# Tuning a nanobody against an O-methyltransferase domain-containing protein

The target is an O-methyltransferase domain-containing protein from Thermodesulfobacteriota.

Target sequence: MTFIDGDIKNTELPKESFDLVILSNICHHEDTSGNMNLFKRAYKILVSGGRVAVNDFLVNNEHTGPPLSLLFRVMMLAMNPKGGVYSFEEYKSWLTKAGFKEITVYNPIPETYGDTAIIMGKK

Starting nanobody, numbered sequentially along the chain: QVQLQESGGGLVQAGGSLRLSCAASGNISSKIPMGWYRQAPGKEREFVAAIFDDGWTLYADSVKGRFTISRDNAKNTVYLQMNSLKPEDTAVYYCASLGPEYWGQGTQVTVSS

Backbone model:
């Protein structure tokens, strides 16, 4: 089974069955514990050599920018108290704890103000 | 500001070939993972192929060995070479980014028997 894109949170999925898991715009709805659970689930259902890709907003490590990511975080807190916007280092820490290696990040628009980024990890 | 434009669809006989192109414009990194999806009438959209900046490629089982995804970073264009086409490959083919969810408008591929 080659691909999963969608809501992994509420579905029982077979272990070691997917080559790629995409978590698009779902991690900002979760706190630290929720994201750890998502990444452990993603790791479990991936084959060896498979990858997870997170598409979401980032803040810098100081949580002081970029401005549009900070505005998105304020909106998320008003609408979903468990949600947040996290830094690359926070995502890297969680993905590493879940077992992923070679954690990388790239932005579709490298100089954008708070647009989403892609964070990838390898099983 | 990001636009994805597919081209190269058409009518082809079973066993034939087509090459689809997806030109990306706007402020989009050539490193972003890209992919192809397809949707036949009355069916859910399904994954076809993906390509990553390090050359890793993925294919749906139904197209492995017949389809090849490639990219030309200088032209910011992704291709899908489709060989040994079958009537069941008939669908609208969509180009998409795998990080941000940018989608093209789709190009029709019709495979006649």
């Amino acid at each position: 089974m080659t691909f999963i894109d969608g809501d992994i949170k509420n579905t029982e999925l077979p272990k070691e069955s997917f080559d790629l898991v995409i978590l698009s715009n779902i991690c900002h709805h979760e706190d630290t514990s929720g994201n750890m659970n998502l990444f452990k689930r993603a790791y479990k259902i991936l084959v060896s050599g498979g990858r997870v890709a997170v598409n979401d907003f980032l803040v810098n490590n100081e949580h002081t920018g970029p401005p549009l990511s900070l505005l998105f975080r304020v909106m998320m807190l008003a609408m979903n108290p468990k949600g947040g916007v996290y830094s690359f280092e926070e995502y890297k820490s969680w993905l590493t704890k879940a077992g992923f290696k070679e954690i990388t990040v790239y932005n579709p628009i490298p100089e954008t103000y708070g647009d989403t980024a892609i964070i990838m990890g390898k099983k | 500001q990001v636009q994805l434009q597919e081209s190269g669809g058409g009518l082809v006989q079973a066993g034939g070939s087509l090459r689809l192109s997806c030109a990306a414009s706007g402020n989009i990194s050539s490193k972003i993972p890209m992919g192809w999806y397809r949707q036949a009438p009355g069916k859910e959209r399904e994954f076809v192929a993906a390509i990553f900046d390090d050359g890793w490629t993925l294919y749906a089982d139904s197209v492995k060995g017949r389809f090849t995804i490639s990219r030309d970073n200088a032209k910011n264009t992704v291709y899908l070479q489709m060989n040994s086409l079958k009537p069941e490959d008939t669908a609208v083919y969509y180009c998409a980014s795998l990080g941000p969810e940018y989608w093209g408008q789709g190009t029709q591929v019709t495979v006649s028997s």

All structures and outcomes here are computed predictions, and none has been checked by experiment.

## 1. What does W56Y do in CDR2?

W56Y makes the modelled interaction much weaker than in the starting design. The tryptophan rests against target R51, and the tyrosine variant has no reliable placement on the target. A single ring may offer the long arginine side chain too little surface.

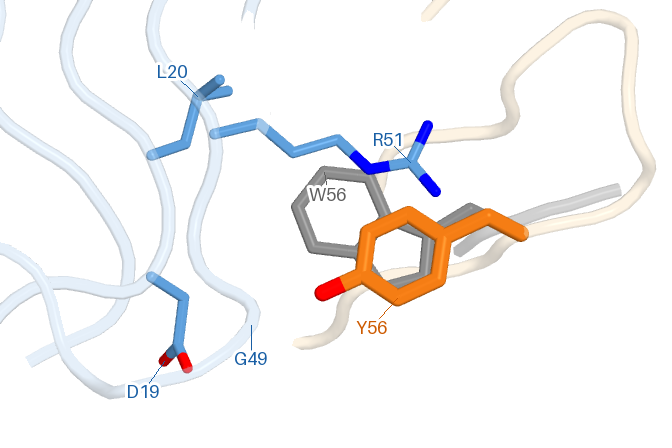
W56Y near target D19, L20, G49 and R51, with the old side chain gray, the new one orange and target residues blue. In every panel, a dashed line is a polar contact in that particular model; the text follows the consensus of the predictions, so the two can differ.

## 2. How does an amide compare with an acid at position 54?

With D54N in CDR2, predicted affinity falls sharply. The aspartate forms salt bridges with target R51 and K122, whereas the variant finds no convincing bound position. Asparagine is nearly the same size, which points to the negative charge as the important feature.

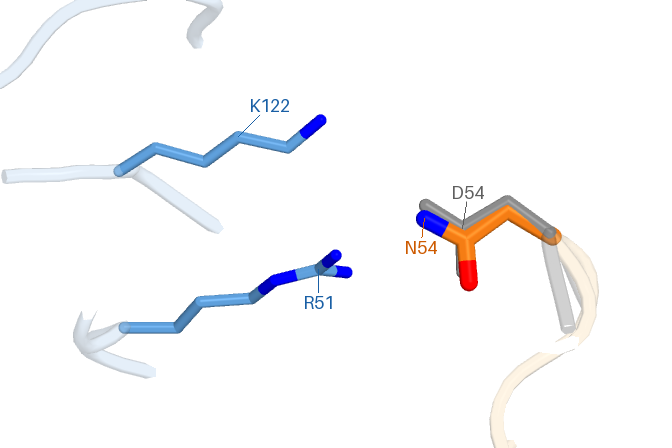
D54N, laid onto the earlier design's pose, with target R51 and K122.

## 3. What about isoleucine at position 56?

W56I comes out far behind in the prediction, so the starting design remains the running best. Without the tryptophan against target R51, the binding mode is again uncertain. Apparently neither a smaller ring nor a branched hydrocarbon can replace the broad, flat indole.

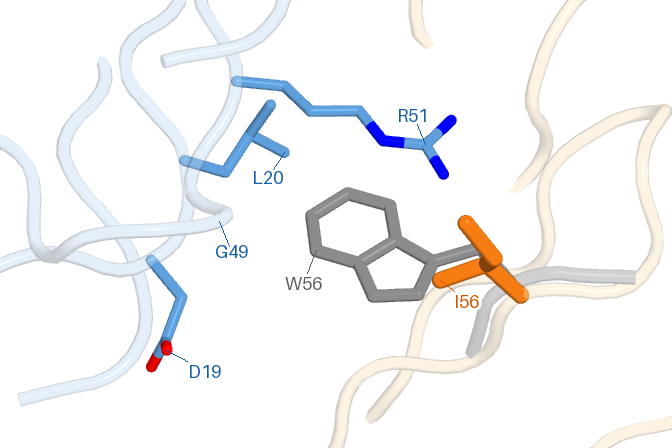
W56I, laid onto the earlier pose, with target D19, L20, G49 and R51.

## 4. What do I28L and K31D do in CDR1?

Together, I28L and K31D are predicted to stabilize the complex, and both enter the running best. Where I28 grazes target P108 and I109, leucine settles against P108. Residue 31 only brushes target Y106, before and after the charge reversal.

Elsewhere, binder Y37 and F47 reach target I4, binder G99 gains a backbone hydrogen bond to target S24, and binder P100 leaves target P108. Neither substitution can be credited alone.

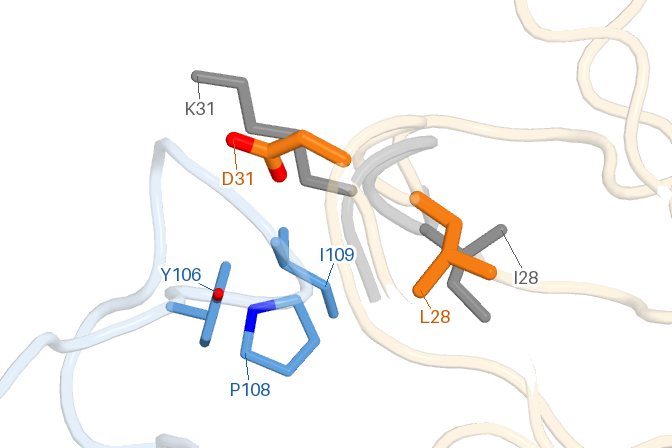
I28L and K31D with target Y106, P108 and I109.

## 5. What happens with two more aromatic rings in CDR2?

D53Y with L58F is predicted to destabilize the complex severely. In the running best, binder D53 lies against target Y106 and hydrogen-bonds to it, while binder L58 contacts target D19 and L20. The variant cannot be placed with confidence. Losing the aspartate, adding bulk or both could be responsible.

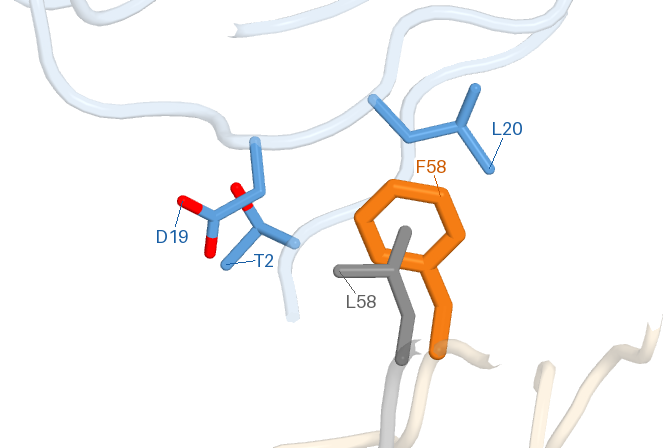
L58F with target T2, D19 and L20.

## 6. How does arginine fare at position 58?

Predicted affinity rises with L58R, which is carried forward. This CDR2 side chain trades target L20 for M1 and stays against target D19, whose negative charge may suit it, although no salt bridge appears. Binder P33, F52 and W56 gain contacts with target I118, R51 and L20 respectively, while binder Y37 loses target I4.

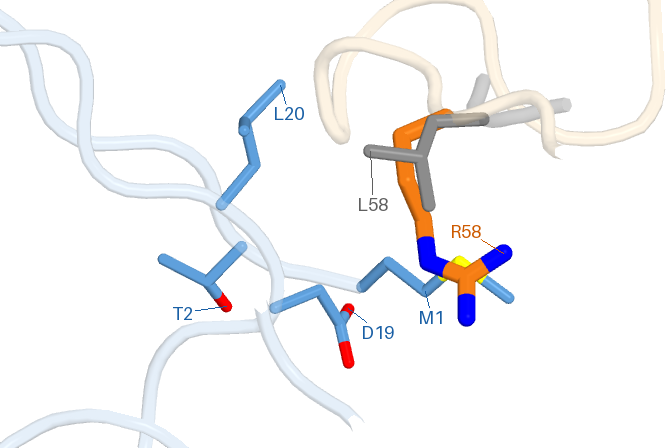
L58R with target M1, T2, D19 and L20.

## 7. What does a negative charge do at position 27?

N27D in CDR1 is predicted to be harmful and is dropped. The asparagine hydrogen-bonds to target E111, but aspartate only skims target P108, I109 and P110. A likely reason is that aspartate cannot donate that bond and is repelled by the glutamate.

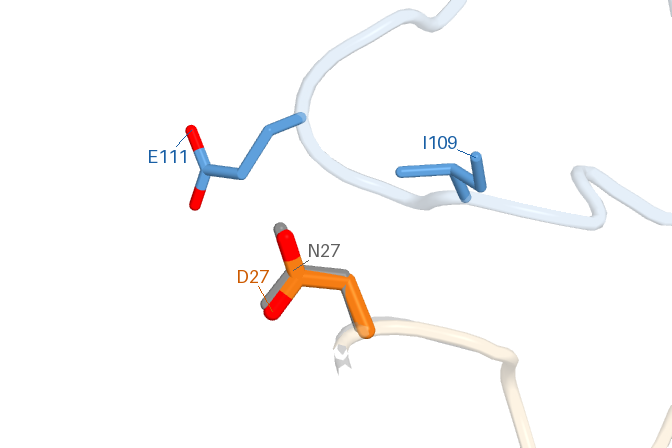
N27D with target I109 and E111.

## 8. What if G99 becomes aspartate?

The modelled interaction gets far weaker with G99D. In the running best, this CDR3 glycine lightly touches target D5, I22, S24 and N55, and the variant has no dependable bound arrangement. There may be little room here for a side chain, especially an acid near target D5.

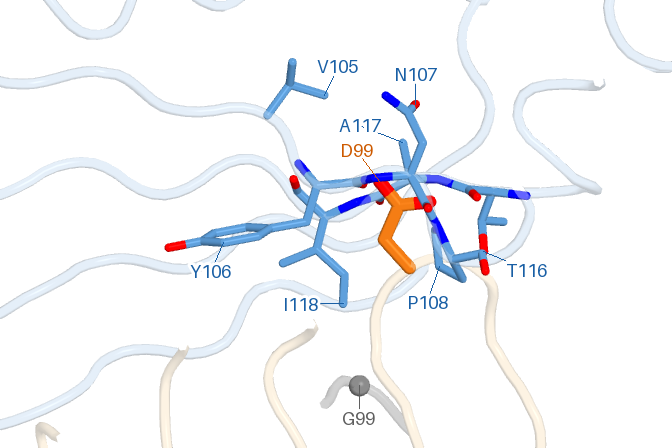
G99D, laid onto the earlier pose, with target V105 to P108 and T116 to I118.

## 9. How do larger side chains at 27 and 31 compare?

N27Y with D31R, both in CDR1, lands far behind in the prediction. The tyrosine leans on target P110 in place of the hydrogen bond to E111, and the arginine lies against target Y106.

Binder E101 loses a hydrogen bond to target N25 and sits near the like-charged target D115, while binder P33 and F52 give up their gains from step 6. The new packing seems not to repay these losses.

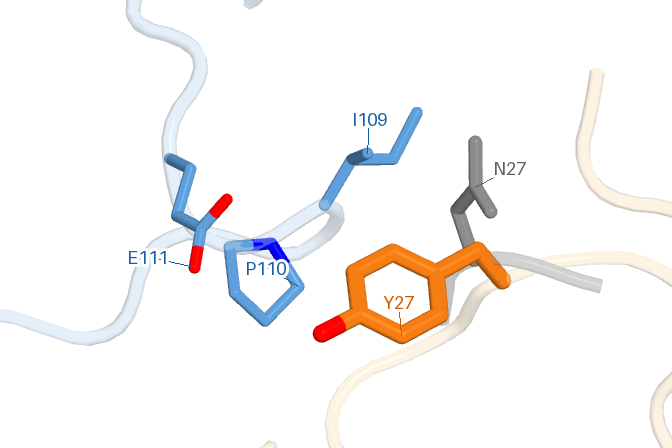
N27Y with target I109, P110 and E111.

## 10. What comes of pairing L28I with R58V?

L28I with R58V comes out ahead in the prediction and becomes the running best. Position 28 returns to its original isoleucine, which has only marginal contact with target P108. Valine sits against target D19 and L20, as the starting leucine did. These contacts don't explain the gain, and the two substitutions' effects can't be separated.

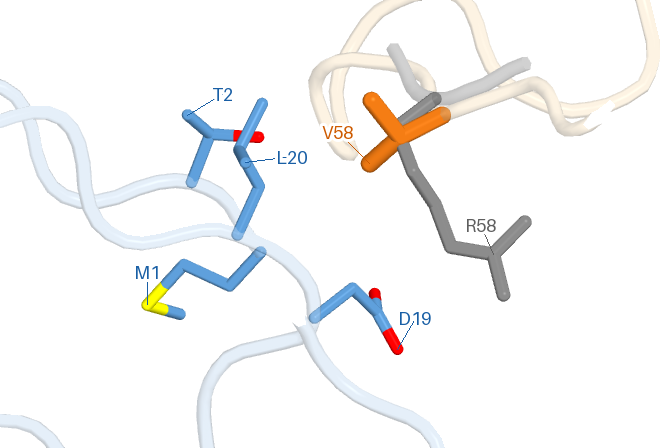
R58V with target M1, T2, D19 and L20.

## 11. What does a hydrophobic residue do at position 101?

E101L in CDR3 is predicted to be very harmful. Glutamate hydrogen-bonds to target N55 and touches T116. Leucine contacts target P108, T116 and I118, but its side chain cannot make that bond.

Binder S29 also loses its hydrogen bonds to the backbone of target N107 and P108, and binder P33 parts from target I118. Extra hydrophobic contact looks like a poor trade for these interactions.

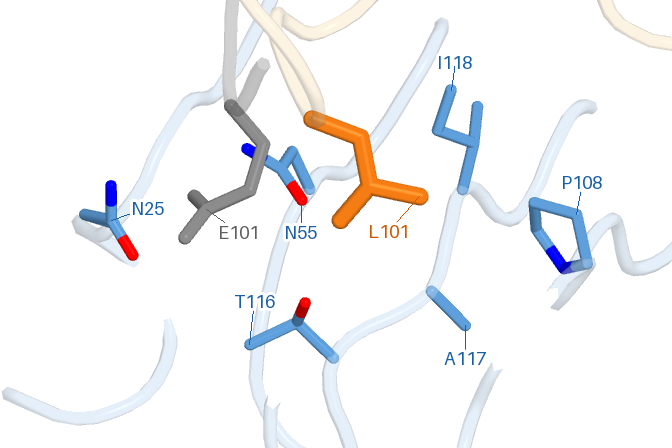
E101L with target N25, N55, P108, T116, A117 and I118.

## 12. What happens when positions 98 and 99 change together?

Predicted affinity falls steeply with L98G and G99E in CDR3. Beforehand, binder L98 presses against target I22, and binder G99 grazes target I22, S24 and N55. Afterward, no trustworthy complex emerges. The result echoes the acid at position 99 in step 8, though removing the leucine may matter too.

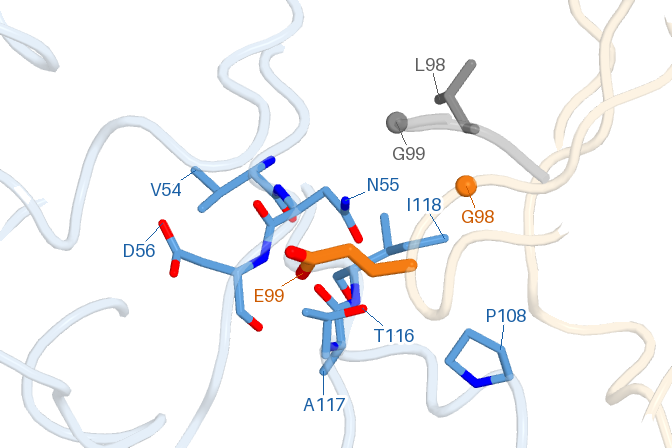
L98G and G99E, laid onto the earlier pose, with target V54 to D56, P108 and T116 to I118.

## 13. How does S29D combine with G99A?

S29D in CDR1 and G99A in CDR3 leave the modelled interaction much weaker. The aspartate touches target P108, but the serine's hydrogen bonds to the backbone of target N107 and P108 are gone.

The alanine gains contact with target N55 and I118, while binder E101 loses target N55 and T116, and binder Y102 loses its hydrogen bond to target D115. Even a methyl group may shift CDR3, but either substitution could drive the result.

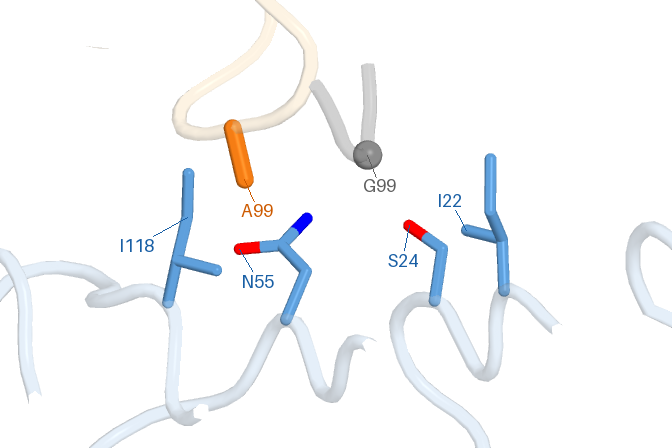
G99A with target I22, S24, N55 and I118.

## 14. What does a bigger ring do at position 52?

F52W in CDR2 is predicted to be harmless but no real help, so phenylalanine stays. Both rings lie against target L20, R51 and M120. Tryptophan also reaches target Y106, but binder W56 loses target L20, and the two changes may cancel.

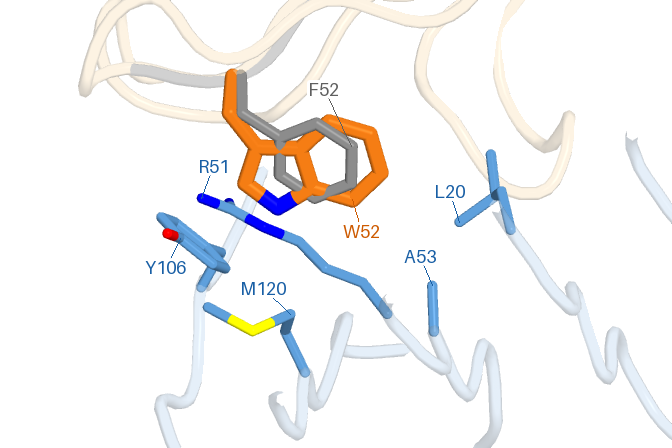
F52W with target L20, R51, A53, Y106 and M120.

## 15. What about I28K alongside L98F?

I28K in CDR1 with L98F in CDR3 is predicted to destabilize the complex greatly. The lysine rests on target I109, where isoleucine brushed P108. Phenylalanine keeps the leucine's contact with target I22, adding I118 and a backbone hydrogen bond to N55.

However, binder S29 loses its bonds to the target backbone, and binder I32 comes away from target P108. Loosening CDR1 probably outweighs the local gains.

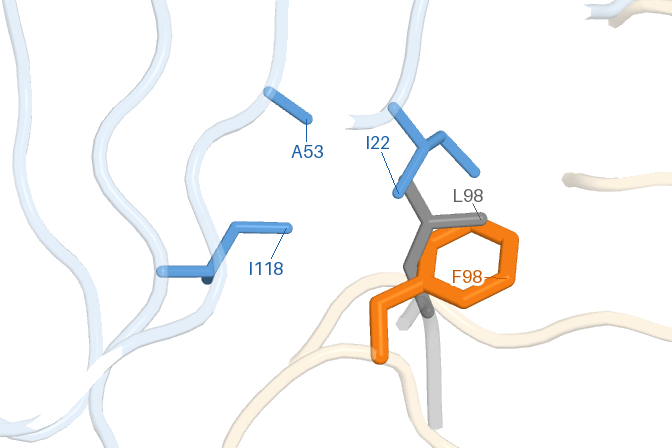
L98F with target I22, A53 and I118.

## 16. How does arginine compare with tyrosine at position 102?

Y102R in CDR3 comes out behind in the prediction. Tyrosine covers target P108 and I109 and hydrogen-bonds to D115. Arginine makes a salt bridge with target D115 but gives up that packing.

Although binder Y37 and P100 gain contacts, binder V2 loses target I109 and binder S29 again loses its hydrogen bonds. The ring may help hold this target loop against the nanobody.

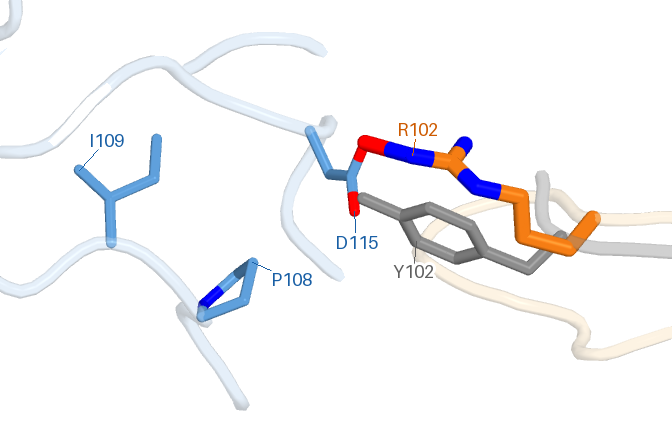
Y102R with target P108, I109 and D115.

## What this target wants from a binder

The overall best is the design from step 10, which has a confidently modelled interface and comes out far ahead of the start in the prediction. It differs from the start only by K31D and L58V, neither of which is tested alone.

Final sequence: QVQLQESGGGLVQAGGSLRLSCAASGNISSDIPMGWYRQAPGKEREFVAAIFDDGWTVYADSVKGRFTISRDNAKNTVYLQMNSLKPEDTAVYYCASLGPEYWGQGTQVTVSS

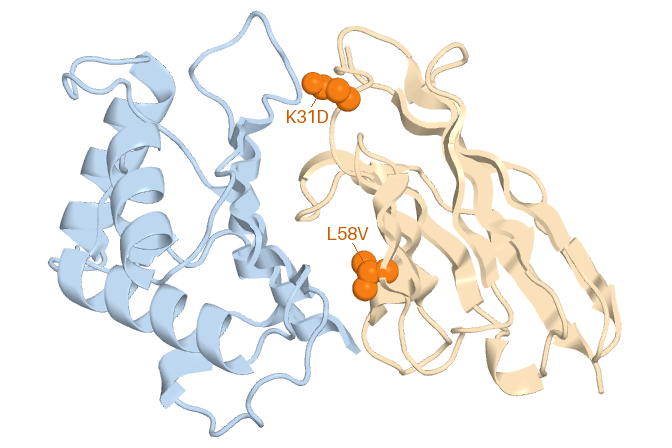
The final complex, with the target pale blue, the binder pale orange and side chains that differ from the start as orange spheres.

In CDR2, the predictions favor an acid at 54 facing target R51 and K122, tryptophan at 56, and phenylalanine or tryptophan at 52 over target L20, R51 and M120. Binder D53 supplies a hydrogen bond to target Y106. Position 58 is more adaptable, with arginine and valine each appearing in an improved design.

In CDR1, they favor a neutral hydrogen-bond donor at 27 and serine at 29, bonded to the backbone of target N107 and P108. Variants that lose those backbone bonds consistently fall behind, even when the substitution is in another loop.

In CDR3, they favor glycine at 99, glutamate at 101 beside target N55, and tyrosine at 102. Leucine at 98 covers target I22, though it is only ever changed in paired substitutions.

The predictions argue against shrinking binder W56, neutralizing binder D54, putting an acid at binder position 27 or 99, and gaining new packing at the cost of existing hydrogen bonds.